Target, a metal-dependent transcriptional regulator from Eubacteriales (possibly one domain of it): MIEPLTISAEGYLDVIHDLSHLGPVRSVDVAERLGVSKVSVNKALRVLKERGYVRQQPYQCIELTEAGVEMAHRIAWRHEVLLAFMRDVLGVPPQAAEADACRIEHVISDETVSRLQVFVQAHAAR

Starting design, a 65-residue minibinder: MLTREEKAKVYVWAGEVEEEIKERGITSYEEAMEVALEIYEEIKDKVPPEFIMEVFRFQIRQLLN

The site is mostly helical. It includes the target's I7 to H17, the stretch from R33 through the G35–V36 loop to K43, and a patch made up of H79 and E98 to H106. The binder faces it mainly with helices 1 and 3. All structures and binding changes described here are computed, and none has been checked by measurement. Each variant is compared with the baseline, the best design up to that point.

What does K9F, in the binder's helix 1, do?

Result: The modelled interface improves greatly, and this variant becomes the baseline. K9 and F9 both rest against target L34, but an aromatic ring probably covers that leucine better than a flexible, charged chain. Elsewhere, binder E16 and Q59 gain packing on target V36 and I7, while binder Y11 loses a hydrogen bond to target E105.

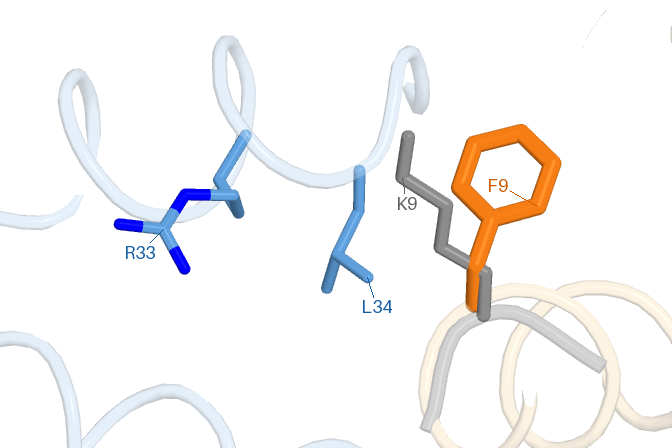
K9F beside target R33 and L34, with the old side chain gray, the new one orange and target residues blue. Throughout, dashed lines are the polar contacts of just the one model drawn; the text counts only contacts that most of the models share.

How does E5Q+V12I, both in helix 1, fare?

Result: Computed binding drops sharply, so the baseline stays. Binder E5 forms a salt bridge with target R33, whereas neutral Q5 hydrogen-bonds to target D18. I12 touches the same target residues as V12, namely G11, Y12 and L34. The lost charge pair or crowding by the extra carbon could be responsible.

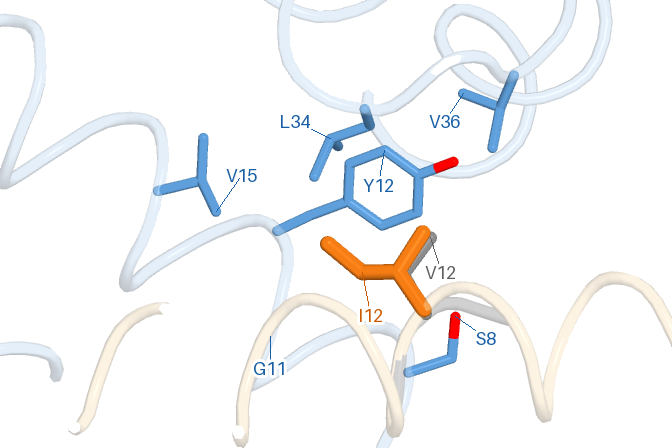
V12I among target S8, G11, Y12, V15, L34 and V36.

What comes of I39F, in helix 2?

Result: It is predicted to be neutral and is not kept. Neither side chain makes steady contact with the target, which probably explains why the larger ring matters so little.

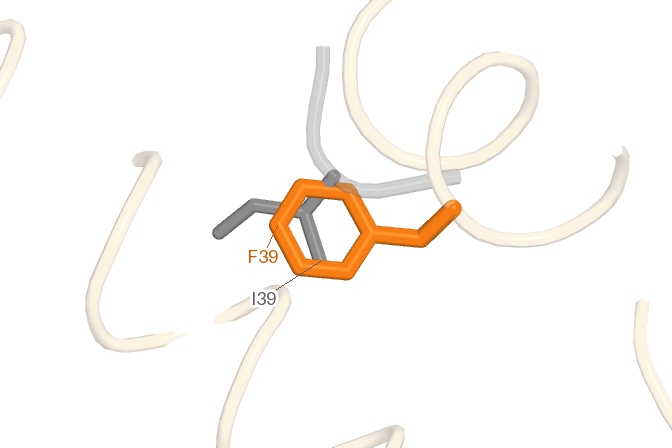
I39F, with no target residue near enough to draw.

What happens with F9A, in helix 1?

Result: The variant underperforms badly in silico and is dropped. Its placement on the target becomes uncertain, so no new contacts can be described. A methyl group presumably cannot cover target L34 as the phenylalanine ring does.

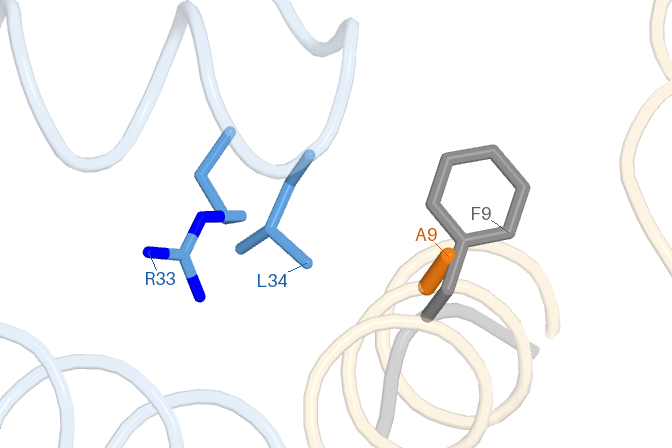
F9A near target R33 and L34, with the variant laid onto the earlier design's pose.

How about E19D+F58W, in helices 1 and 3?

Result: The pair is predicted to bind more tightly, and both changes enter the baseline. Binder D19 keeps the salt bridge that E19 makes with target K43. Where binder F58 lies against target V107, the broader W58 reaches target I7 and H106. Joining two parts of the site is a plausible source of the gain, though neither change is tested alone.

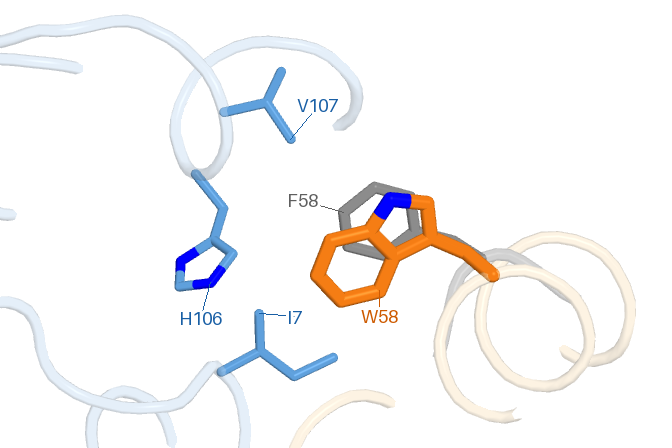
F58W with target I7, H106 and V107.

What is the effect of Y11H, in helix 1?

Result: The modelled interface deteriorates markedly, and Y11 stays. Both rings pack against target I7 and H106, but histidine replaces tyrosine's hydrogen bond to the backbone of target C102 with one to H106. Binder W58 also loses touch with target I7. The shorter side chain may lack the reach this position needs.

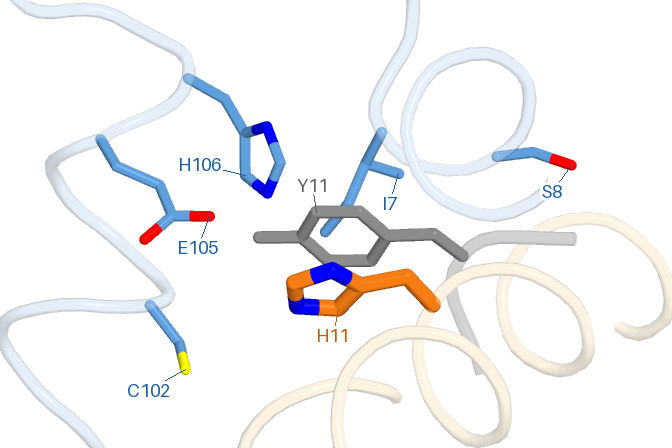
Y11H among target I7, S8, C102, E105 and H106.

Where does Y11V+G15P, also in helix 1, lead?

Result: Computed binding falls steeply, and both changes are discarded. No reliable binding arrangement emerges. Valine is probably too short to replace binder Y11's contacts with target I7, C102 and H106. Proline, replacing a glycine that only grazes target S8, may distort the helix. Either could account for the loss.

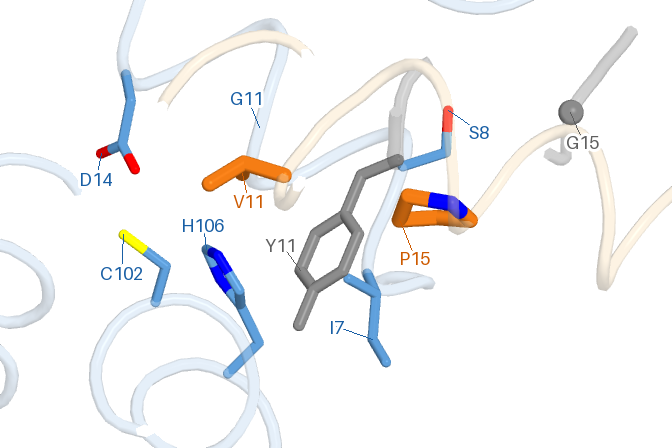
Y11V+G15P near target I7, S8, G11, D14, C102 and H106.

What does A14D do in the same helix?

Result: It is predicted to be strongly deleterious and is rejected. Binder A14 only just reaches target I7, and with aspartate there the model cannot settle on a pose. A carboxylate beside that hydrophobic residue would likely lose contact with water without gaining a partner.

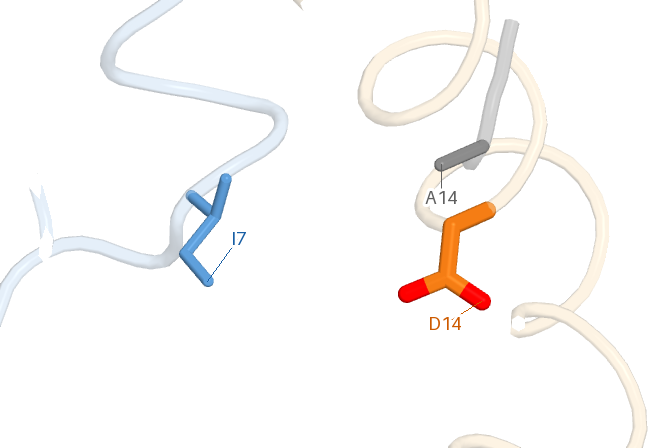
A14D next to target I7.

How does L2I, in the binder's N-terminal loop, compare?

Result: It outperforms the baseline in silico and replaces it. L2 merely brushes target E98, while I2 packs against it, perhaps because its branch sits nearer the backbone and better meets the glutamate's nonpolar stem. Binder A8 also gains contact with target D14, as binder R4 leaves target A76.

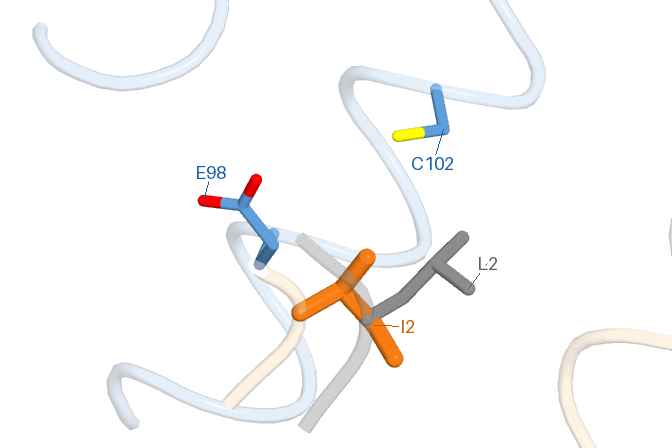
L2I with target E98 and C102.

What follows from E54A+V55I, in helix 3?

Result: Computed binding is about level, and the baseline is unchanged. Alanine gives up binder E54's salt bridge with target R103. Binder I55 lightly touches target C102 as well as I7, which V55 already grazes. Binder K7 and Y11 lose hydrogen bonds to target H79 and H106. The salt bridge seems dispensable, unless the isoleucine offsets its loss.

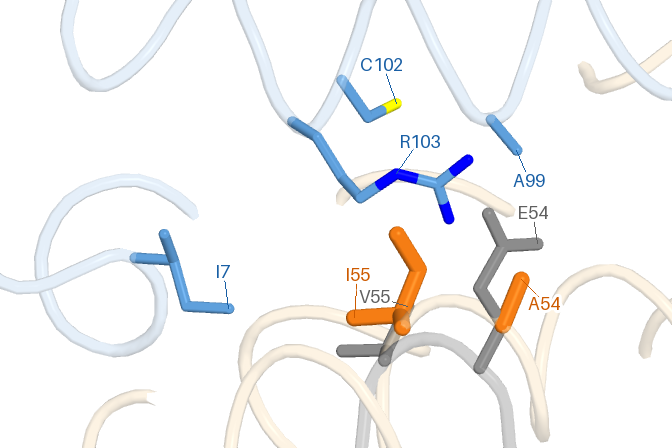
E54A+V55I near target I7, A99, C102 and R103.

What about E5R+Y11K+W13H, all in helix 1?

Result: This variant is predicted to bind far more weakly and is set aside. Binder E5 sits near the like-charged target D18 in this baseline, and R5 meets another like charge, target R33. Binder H13 keeps W13's hydrogen bond to the backbone of target L34 but loses its packing on G35 and V36, and binder E16 comes away from target V36 and S40. Binder K11 trades tyrosine's contacts with target H106 for salt bridges to E10 and E105. Repulsion and an uncovered loop may outweigh those new pairs, but this variant cannot separate the effects.

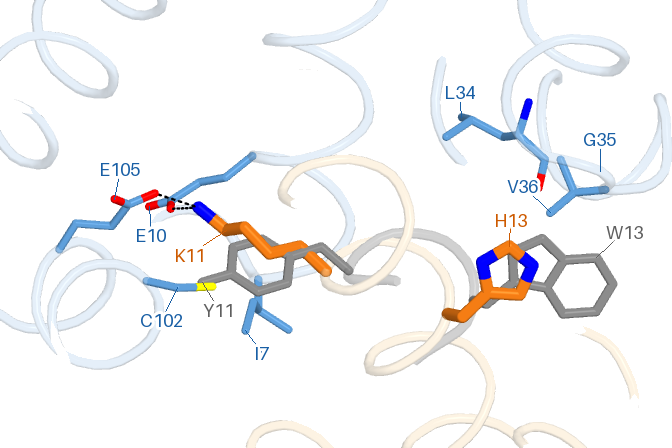
Y11K+W13H with target I7, E10, L34, G35, V36, C102 and E105.

How does K7F+E54I+Q59R, across helices 1 and 3, turn out?

Result: The modelled interface deteriorates severely, with no dependable pose, and nothing is carried forward. Phenylalanine cannot reproduce binder K7's hydrogen bond to target H79 or its salt bridge with E105. The variant also removes the charge pairing with target R103 and puts a charge near target I7. Since E54A+V55I is tolerated, losing K7 is a reasonable but unproven suspect.

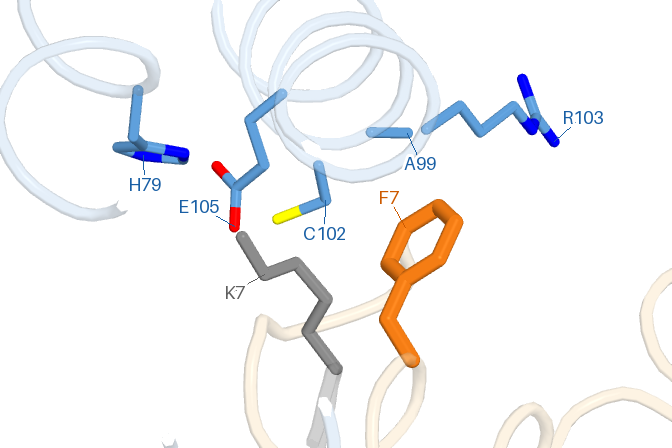
K7F among target H79, A99, C102, R103 and E105.

What does Q59W, in helix 3, bring?

Result: The change is predicted to be neutral, so Q59 remains. Glutamine skims target I7, while tryptophan packs on both T6 and I7. The contacts do not explain why this brings no gain.

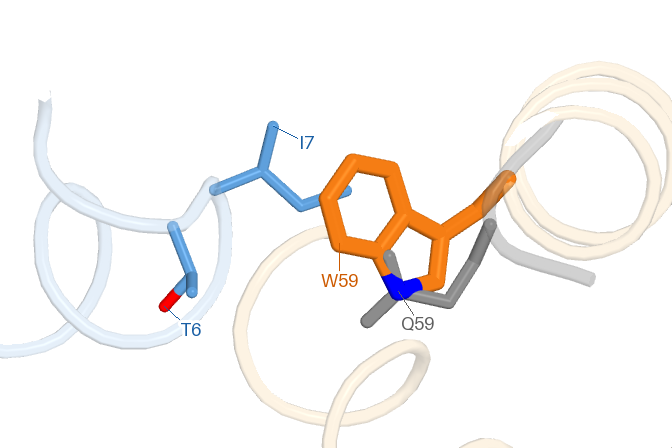
Q59W beside target T6 and I7.

And V12W, in helix 1?

Result: Computed binding goes down by a wide margin, and valine is retained. Binder V12 nestles against target G11, Y12 and L34, whereas the tryptophan variant has no well-defined position on the target. The space is probably too small for an indole, a reading consistent with the E5Q+V12I result.

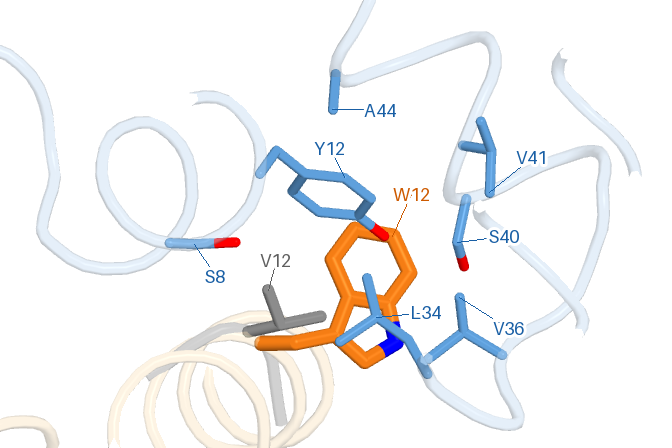
V12W, laid onto the earlier design's pose, near target S8, Y12, L34, V36, S40, V41 and A44.

What is the outcome of E54K+V55N+W58F, in helix 3?

Result: It underperforms heavily in silico and is not adopted. Its docking is too uncertain to give contacts. Binder K54 would bring a like charge toward target R103, N55 makes a nonpolar position polar, and F58 shrinks the ring that spans target I7 and H106. Any of these might contribute.

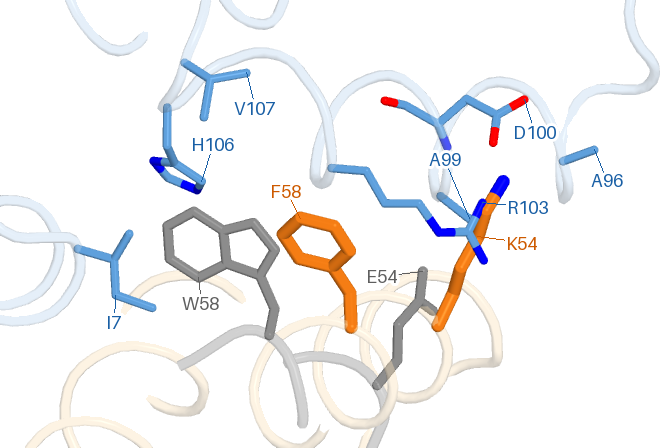
W58F+E54K, laid onto the earlier design's pose, near target I7, A99, R103, H106 and V107.

How does Y11K+E54A+V55I, in helices 1 and 3, perform?

Result: The combination is predicted to be beneficial, and all three changes join the baseline. Binder Y11 hydrogen-bonds to target E105 and H106, whereas K11 forms salt bridges with E10 and E105 and packs along I7 and C102. Binder A54 exchanges the salt bridge to target R103 for a hydrogen bond from its own backbone, and binder I55 settles onto target C102.

Because E54A+V55I alone is neutral, Y11K makes the difference in this setting. Lysine seems to offer reach that histidine and valine lack, plus a charge suited to the two glutamates. This also suggests that E5R, W13H or both lie behind the loss with E5R+Y11K+W13H.

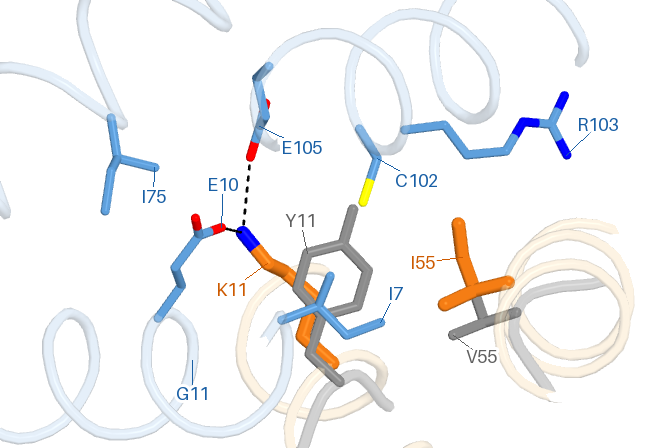
Y11K+V55I with target I7, E10, G11, I75, C102, R103 and E105.

What does W58R do in helix 3?

Result: Much weaker binding is predicted, and W58 is kept. Tryptophan lies across target I7, R103 and H106. Arginine hydrogen-bonds to the backbone of target R103 and packs on R103 and V107, but abandons I7 and H106. The new bond apparently cannot replace the broad ring's coverage.

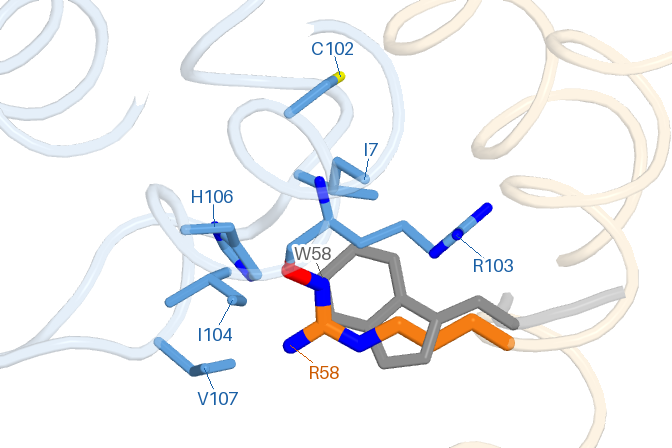
W58R among target I7, C102, R103, I104, H106 and V107.

How does M1I+W58Y, at the N-terminus and in helix 3, fare?

Result: Computed binding goes down, and the baseline holds. Binder M1 grazes target L83 and E98, and I1 only E98. Y58 keeps tryptophan's three partners, yet binder A14 and Q59 lose their packing on target I7. The smaller ring may support that patch less well, although M1I could share the blame.

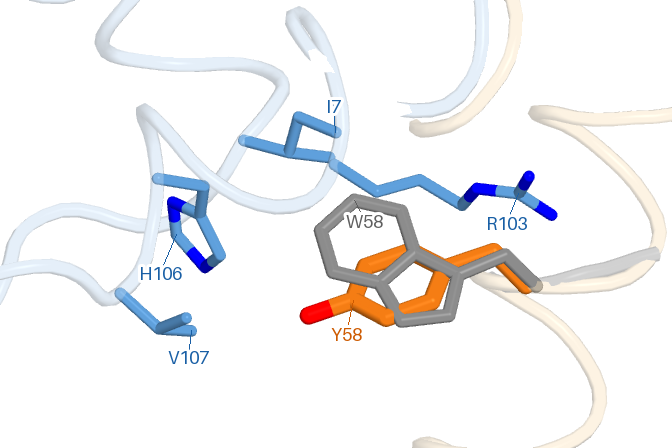
W58Y with target I7, R103, H106 and V107.

The best design overall carries L2I+K9F+Y11K+E19D+E54A+V55I+W58 in place of the starting residues, the last arising from F58W. It far outperforms the start in silico, and its interface is modelled with confidence.

Final design: MITREEKAFVKVWAGEVEDEIKERGITSYEEAMEVALEIYEEIKDKVPPEFIMAIFRWQIRQLLN

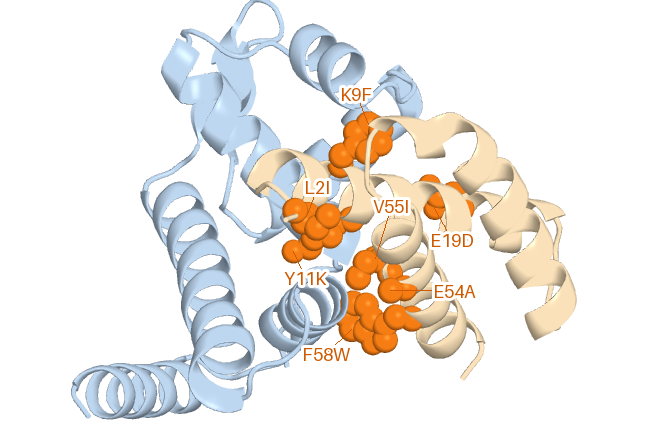
The whole final complex, with the target pale blue, the binder pale orange and side chains that differ from the start as orange spheres.

What does this target want from a binder?

The predictions favor hydrophobic side chains sized to their spots: phenylalanine at binder position 9 over target L34, a compact valine at 12 against target G11, Y12 and L34, tryptophan at 58 across target I7, R103 and H106, and isoleucine at 2 against target E98. They also favor lysine at 11, between target E10 and E105, alongside binder A54 and I55. Binder K7 at target H79 and E105, W13 on the target's V36 loop, and acidic residues at 5 and 19 near target R33 and K43 belong to the favored design too, though none is tested alone.

The predictions argue against alanine at binder position 9, histidine at 11, great bulk at 12, aspartate at 14 and arginine at 58. Proline within helix 1 and positive charges facing target R33 or R103 look risky, on the evidence of combined changes only. Larger side chains at binder positions 39 and 59 bring no predicted benefit.